Designing a nanobody against XisI

The target is the XisI protein from an unclassified Limnothrix: MAGDVNFRQAIQTVFQRYVGLARTDRGVELIAVCDGETGNYLLMNVGWSGRDRIHSVVVHLRAIGEQIRVEWNGTDTLIDDLIELGLREEDFVPASARSPLSAIAG

The starting binder is a nanobody of 118 residues: QVKLEESGGGLVQAGGSLRLSCAASGSTRSIFSYGWFRQAPGKEREFVADIANYDFPTYYADSVKGRFTIYRDNYKNTVYLQMNSLKPEDTAVYYCNAIWSIDAENYWGQGTQVTVSS

Modelled complex:
Amino acid sequence: MAGDVNFRQAIQTVFQRYVGLARTDRGVELIAVCDGETGNYLLMNVGWSGRDRIHSVVVHLRAIGEQIRVEWNGTDTLIDDLIELGLREEDFVPASARSPLSAIAG
Amino acid sequence: QVKLEESGGGLVQAGGSLRLSCAASGSTRSIFSYGWFRQAPGKEREFVADIANYDFPTYYADSVKGRFTIYRDNYKNTVYLQMNSLKPEDTAVYYCNAIWSIDAENYWGQGTQVTVSS
């Protein structure tokens, strides 16, 4: 089962789930940017909270060969949710470590 | 299975402060967001505040913005609602809510009473 899982499809499913769950009543959108050509998958906050500009990456995954490099994971749930859809823990590799922005591990 | 238990309610004078706690147990790693809702007698349950597991701004109902602050303590699996500058209109039963990331299932606590006297 895990060897047959389409990484793009699983990532898109989880991203669309999160987009559907995110609150949108404050002028901030959660958007999914899924680019199968380059293998880049981003989940971003875009908008305004009051007078504050909100423009930030929540998730950035890169599909490289048979693995997914976790460039950024601003969630507690992403990796577990992808595994629920058939990915394996060994499908994920960390980005190069950087202090101190590497607090969240996927 | 997520279980939520609220505490910290009580009677307070107008202008006072209270901190509500919501302790989560069970399968808490799959919780997408926590929220606080409240229900006054004869009224529908209304949204108060929400905090997701993202690097998002927190969200507040207009009626409480600037007075209430929601925050998490990940080590204790506990969500708090700091309520300052309380008004009699804030009198309600306050409910903790959690939304599960996999199937959007909602979990609710039993509620804790907040009463603000003039």
């Amino acid at each position: 089962m895990a060897g047959d899982v389409n990484f793009r499809q699983a990532i898109q499913t989880v991203f669309q789930r999160y987009v559907g769950l995110a609150r949108t009543d404050r002028g901030v959108e959660l958007i999914a940017v899924c680019d199968g050509e380059t293998g880049n998958y981003l989940l971003m906050n875009v908008g305004w909270s009051g007078r504050d500009r909100i423009h930030s990456v929540v998730v950035h995954l890169r599909a490289i060969g048979e693995q997914i490099r976790v460039e950024w994971n601003g969630t507690d749930t992403l990796i577990d949710d992808l595994i629920e859809l058939g990915l394996r823990e060994e499908d994920f590799v960390p980005a190069s470590a950087r202090s101190p922005l590497s607090a969240i591990a996927g | 299975q997520v279980k939520l238990e609220e505490s910290g309610g009580g009677l307070v004078q107008a202008g006072g402060s209270l901190r509500l706690s919501c302790a989560a147990s069970g399968s808490t790693r799959s919780i997408f967001s926590y929220g606080w809702f409240r229900q006054a007698p004869g009224k529908e349950r209304e949204f108060v505040a929400d905090i997701a597991n993202y690097d998002f701004p927190t969200y507040y109902a207009d009626s409480v913005k600037g007075r209430f602050t929601i925050y998490r303590d990940n080590y204790k699996n506990t969500v708090y609602l700091q309520m300052n500058s309380l008004k009699p209109e804030d009198t309600a039963v306050y409910y903790c809510n959690a939304i599960w990331s996999i199937d959007a299932e909602n979990y609710w606590g039993q509620g804790t009473q907040v009463t603000v006297s003039s």

The site spans target helices (Y18, L21, T77, D81), strands (L30, N45, V58) and loops (A22, R23, T75, D76). All three of the binder's variable loops, CDR1, CDR2 and CDR3, reach it. Numbering is sequential along each chain, with no antibody scheme, and residues belong to the binder unless marked as the target's. Each trial mutates the incumbent, the best design so far, and is compared with it. All structures and outcomes are computed, not measured, and real binding may differ.

Does A104G weaken or strengthen the binder's predicted grip? It strengthens it, and G104 is carried forward. This CDR3 position only grazes target L21 before and after, so the contacts do not explain the gain. Glycine may give the loop extra room or backbone freedom.

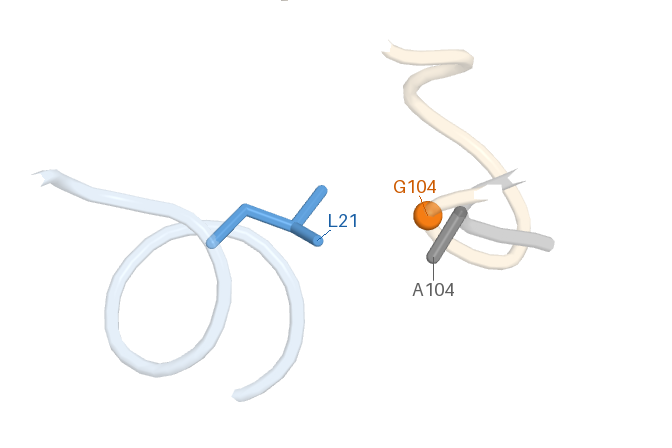
A104G beside target L21, with the old side chain gray, the new one orange and target residues blue. These views use one predicted model apiece and draw its polar contacts as dashes; a bond that most other predictions lack is treated as absent in the text.

Suppose someone swaps in S30A and G104K. Is that a predicted upgrade? No, a large downgrade. S30 in CDR1 lightly touches target T77 in the incumbent, as G104 does target L21, but the variant cannot be placed with confidence. Lysine may be too large for position 104, though S30A could contribute.

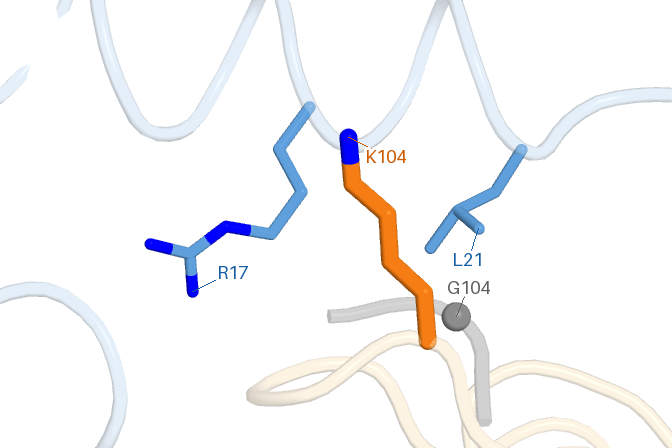
G104K with target R17 and L21.

Is binding expected to be tighter or looser after F56R and S101G? Looser. In CDR2, F56 packs against target L30 and N45, whereas arginine only brushes target R23 and N45. In CDR3, glycine gives up serine's packing on target T77 and hydrogen bond to target D81. Either loss could matter, and a new salt bridge from D103 to target R17 does not rescue the design.

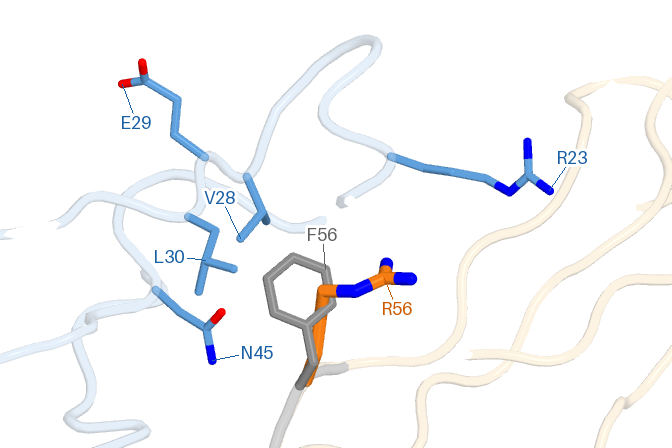
F56R with target R23, V28, L30 and N45.

Is the variant with R29F and Y59F a predicted gain or loss? Seemingly a large loss. R29 in CDR1 forms a salt bridge with target D80, which phenylalanine barely reaches. In CDR2, F59 keeps tyrosine's packing on target R26 and adds target V28. The missing charge pair is a plausible cause, but it is not tested separately.

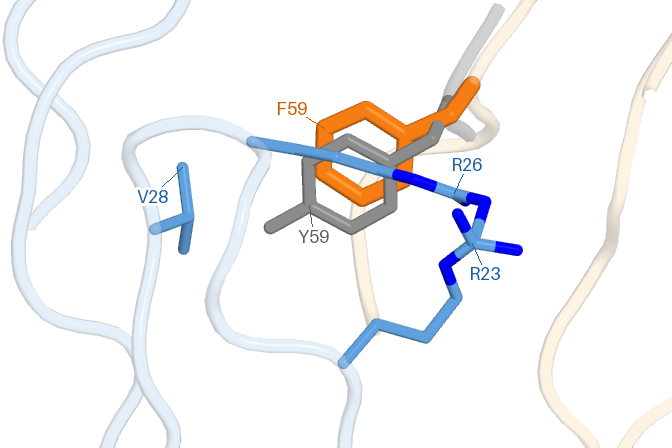
Y59F with target R23, R26 and V28.

Does S101H weaken or strengthen the modelled grip? It weakens it. Like serine, histidine packs on target T77 and hydrogen-bonds to target D81. Elsewhere, however, N53 loses its packing on target D76, F56 on target L30 and I102 on target E84. The larger ring may keep its own contacts by shifting the rest of the binder.

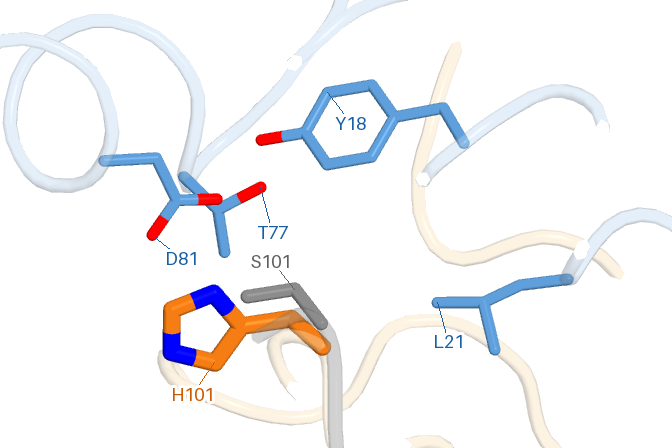
S101H with target Y18, L21, T77 and D81.

Suppose someone swaps in G104W. Would the model call that an upgrade? No, a large downgrade. With tryptophan replacing the glycine beside target L21, no reliable pose emerges. This mutation comes alone, so it supports the inference that position 104 has little room for bulk.

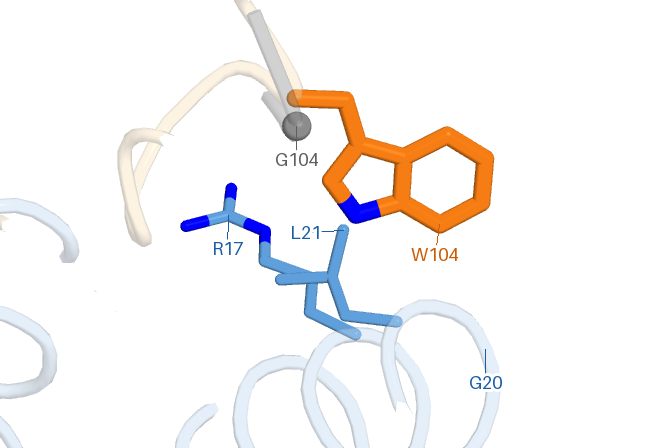
G104W with target R17, G20 and L21.

Is predicted binding tighter or looser after N53S and D55G? Neither, really, and the incumbent stays. In CDR2, N53 makes a backbone hydrogen bond with target D76, while D55 hydrogen-bonds to target N45, W72 and G74. Neither replacement keeps a steady contact, so these bonds apparently add little net benefit, perhaps because polar groups bond about as well with water.

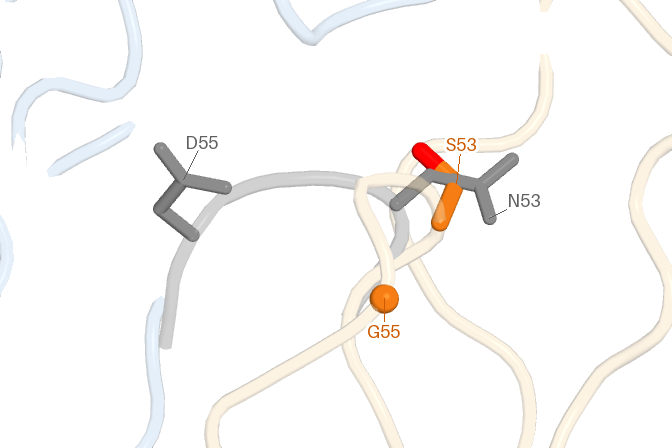
D55G and N53S, with the old binder laid onto the new pose and no target residue close enough to draw.

Do F56M and I102R make a computed gain or loss? Seemingly a gain, and both are kept. I102 in CDR3 packs on target E84. Arginine retains that contact and adds salt bridges to target D81 and E84, plus a backbone hydrogen bond to target R17. Methionine at 56 trades target L30 and N45 for V28. A positive charge should suit this acidic helix, though the pair shares the credit.

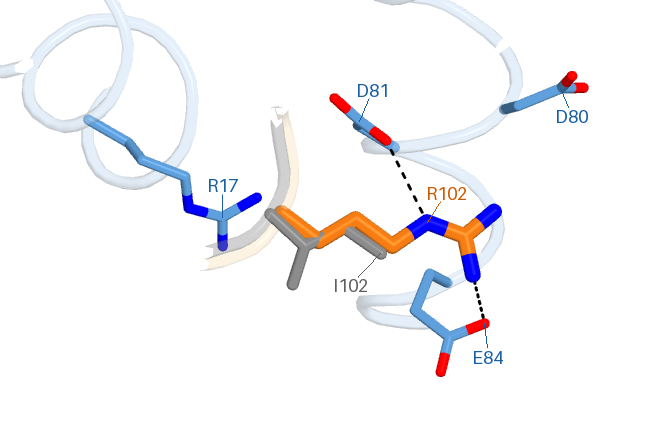
I102R with target R17, D80, D81 and E84.

Do M56F and R102F weaken or strengthen the expected grip? They weaken it. F56 packs on target V28 and N45, while P57 loses contact with target S49. F102 rests against target R17 and E84 but cannot form arginine's salt bridges. Nonpolar packing may be a poor substitute there, although the change at 56 could also count.

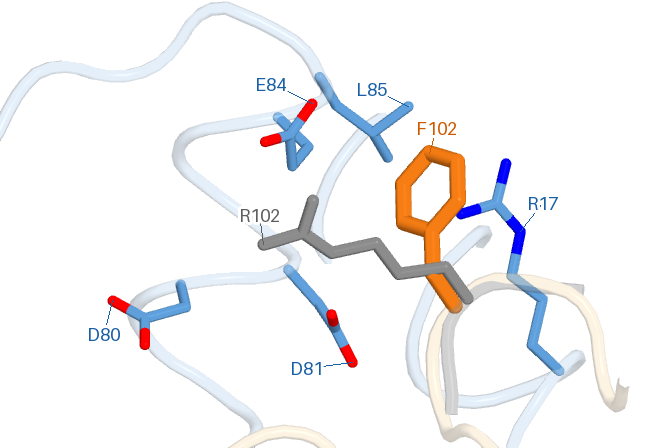
R102F with target R17, D81 and E84.

Suppose someone swaps in F32V. Is that an upgrade for modelled binding? No, a large downgrade. The F32 ring in CDR1 lies against target Y18 and L21, and with valine the binder has no dependable placement. Valine is also hydrophobic but probably too short to fill this patch, which suggests that F32 is an anchor.

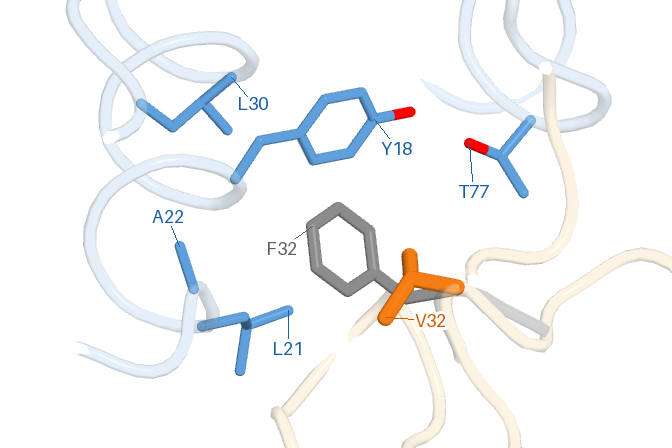
F32V with target Y18, L21, A22 and L30.

Is computed binding tighter or looser after I31S and R102H? Much looser, with no convincing pose. I31 in CDR1 only skims target T77, whereas R102 pairs with target D81 and E84. Histidine is shorter and mostly uncharged, so it would struggle to replace arginine. Losing isoleucine might also unsettle CDR1.

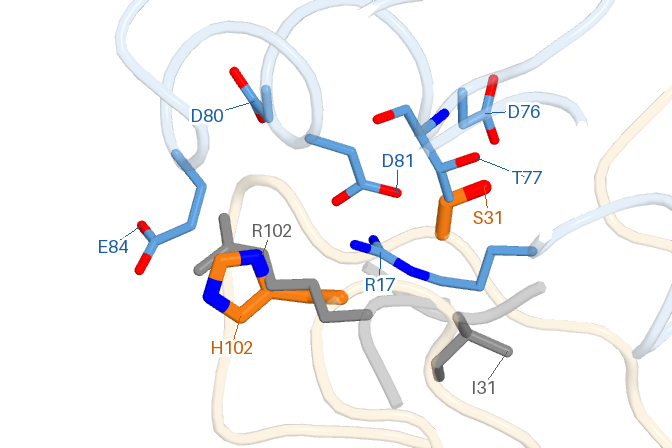
R102H and I31S, laid onto the earlier design's pose, with target R17, T77, D81 and E84.

Is the variant with R29L and F32Y a predicted gain or loss? Seemingly a loss. Tyrosine preserves the ring's packing on target Y18 and L21 and adds a hydrogen bond to the backbone of target Y18. Leucine forfeits the salt bridge to target D80, and R102 also loses its bridge to target E84. The lost charge pairs may outweigh the new bond, but tyrosine's own effect is unknown.

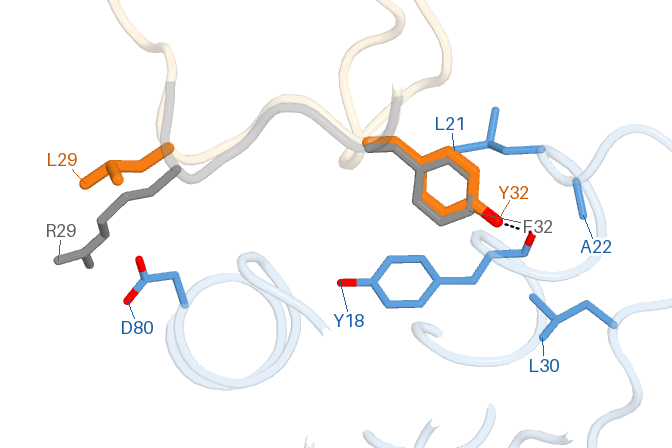
F32Y and R29L with target Y18, L21, A22 and D80.

Do A52K and Y54F weaken or strengthen the predicted grip? They strengthen it, and both join the incumbent. In CDR2, A52 has no steady contact, but lysine reaches far enough to pack on target A22 and hydrogen-bond to the backbone of target R23. F54 keeps tyrosine's contacts with target L30, V58 and T75, a largely nonpolar patch that may prefer a ring without a hydroxyl. M56 also moves from target V28 onto A22 and T24.

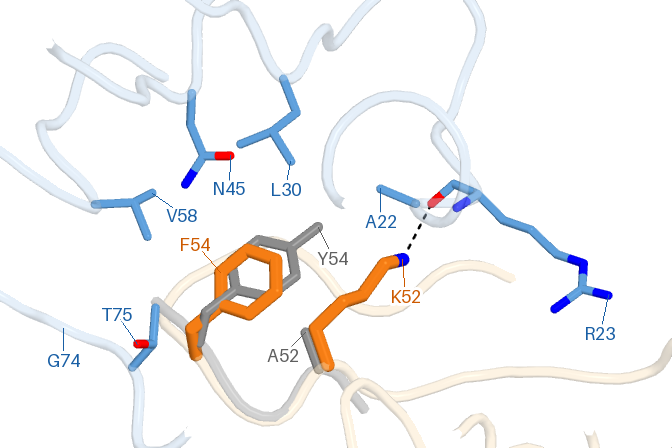
Y54F and A52K with target A22, R23, L30, V58 and T75.

Suppose someone swaps in F54Y and M56F. Is that expected to be an upgrade? No, a large downgrade. Position 54 keeps the same partners. M56 lies across target A22, T24, L30 and N45, whereas phenylalanine packs only on target V28 and N45. K52 loses its hydrogen bond, and Y59 leaves target R23 and T24. Flexible methionine may fit this loop better than a rigid ring, though the restored hydroxyl could also hurt.

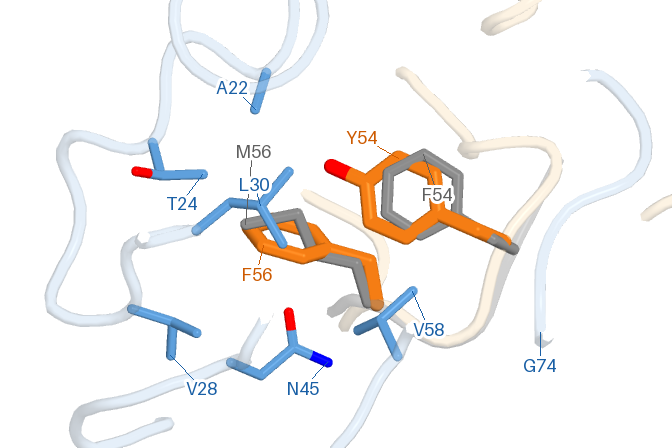
F54Y and M56F with target A22, T24, V28, L30, N45 and V58.

Is modelled binding tighter or looser after R102V? Looser. Valine still packs on target E84, but the salt bridge to it and the backbone hydrogen bond to target R17 disappear. Some CDR2 packing goes too. This single mutation shows that the prediction favors arginine over valine here, probably for its reach and charge.

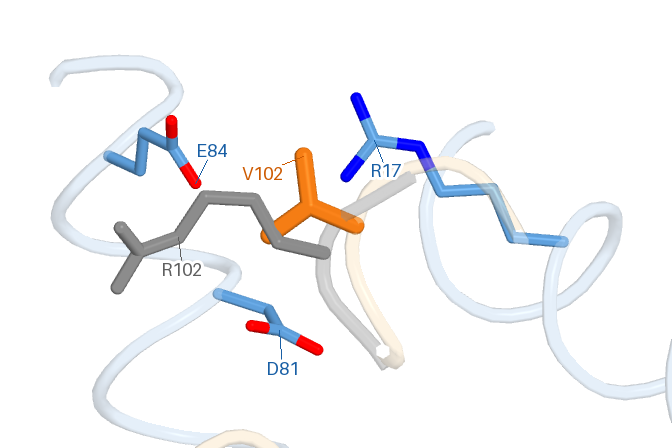
R102V with target R17, D81 and E84.

Do N53T and W100R make a predicted gain or loss? Seemingly a gain, and both are carried forward. Position 53 barely meets target G74 with either side chain, and position 100 in CDR3 stays at the fringe of target L21. Their own contacts do not explain the result. The benefit may be indirect, since R29 gains packing on target D76 and S101 on target Y18.

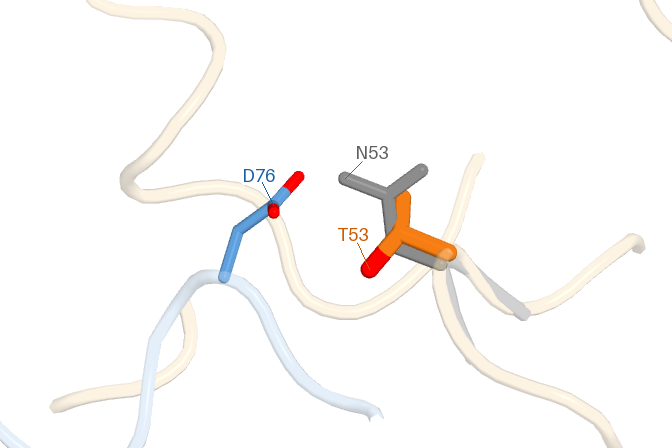
N53T beside target D76.

Does Y59E weaken or strengthen the computed grip? It weakens it. Tyrosine lies along target R23, T24 and D25. Glutamate packs on target R26 instead and brings a negative charge close to target D25. Lost ring packing and charge repulsion probably both contribute.

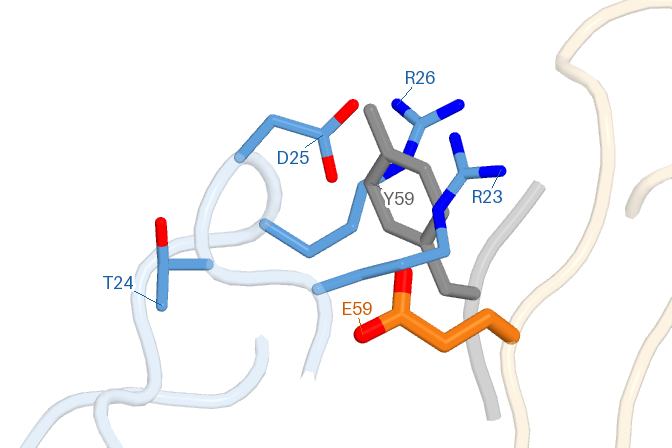
Y59E with target R23, T24, D25 and R26.

Suppose someone swaps in K52A and M56L. Would that be a predicted upgrade? No, a downgrade. Alanine gives up lysine's hold on target A22 and R23, and branched leucine only brushes target A22, L30 and N45, where methionine packs. D50 also loses a salt bridge to target R23. Long, flexible side chains seem to suit this surface, though the two effects cannot be separated.

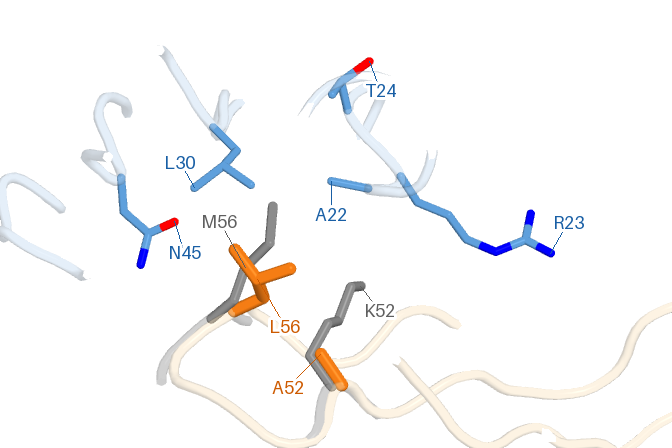
M56L and K52A with target A22, R23, T24, L30 and N45.

Is binding expected to be tighter or looser after R29H and G104L? Much looser. R29 now forms its salt bridge with target D76, which histidine hardly touches. Leucine at 104 adds packing on target R17 and L21, yet the design fares worse. The lost charge pair, bulk at 104, or both could be responsible.

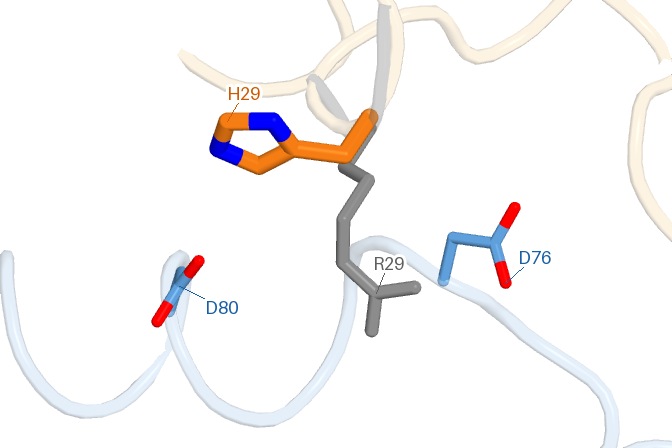
R29H with target D76 and D80.

The best design overall is the incumbent carrying A52K, N53T, Y54F, F56M, W100R, I102R and A104G. It is predicted to bind far better than the starting nanobody, with a confidently modelled interface.

Its sequence is: QVKLEESGGGLVQAGGSLRLSCAASGSTRSIFSYGWFRQAPGKEREFVADIKTFDMPTYYADSVKGRFTIYRDNYKNTVYLQMNSLKPEDTAVYYCNAIRSRDGENYWGQGTQVTVSS

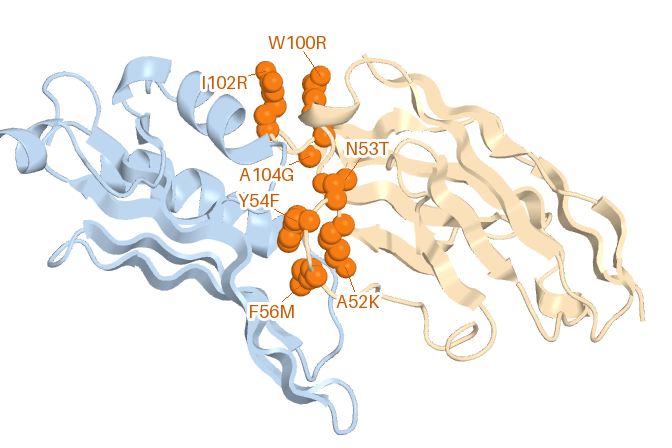
The final complex, with the target pale blue, the binder pale orange and side chains that differ from the start as orange spheres.

The predictions favor a binder that covers the target's nonpolar patches with aromatic rings: F32 on target Y18, L21 and A22, and F54 on target L30, V58 and T75. Along the target loop from A22 to D25, they favor long, flexible K52 and M56 together with the ring of Y59. At the acidic residues they favor arginine, with R102 meeting target E84 and R29 meeting target D76. The evidence for positions 29, 52, 54 and 56 comes only from paired mutations.

In CDR3, the predictions favor a small serine at 101, hydrogen-bonded to target D81, and glycine at 104. They argue against bulk at either position, shrinking the ring at 32, removing the positive charge at 102 and placing an acid at 59 beside target D25.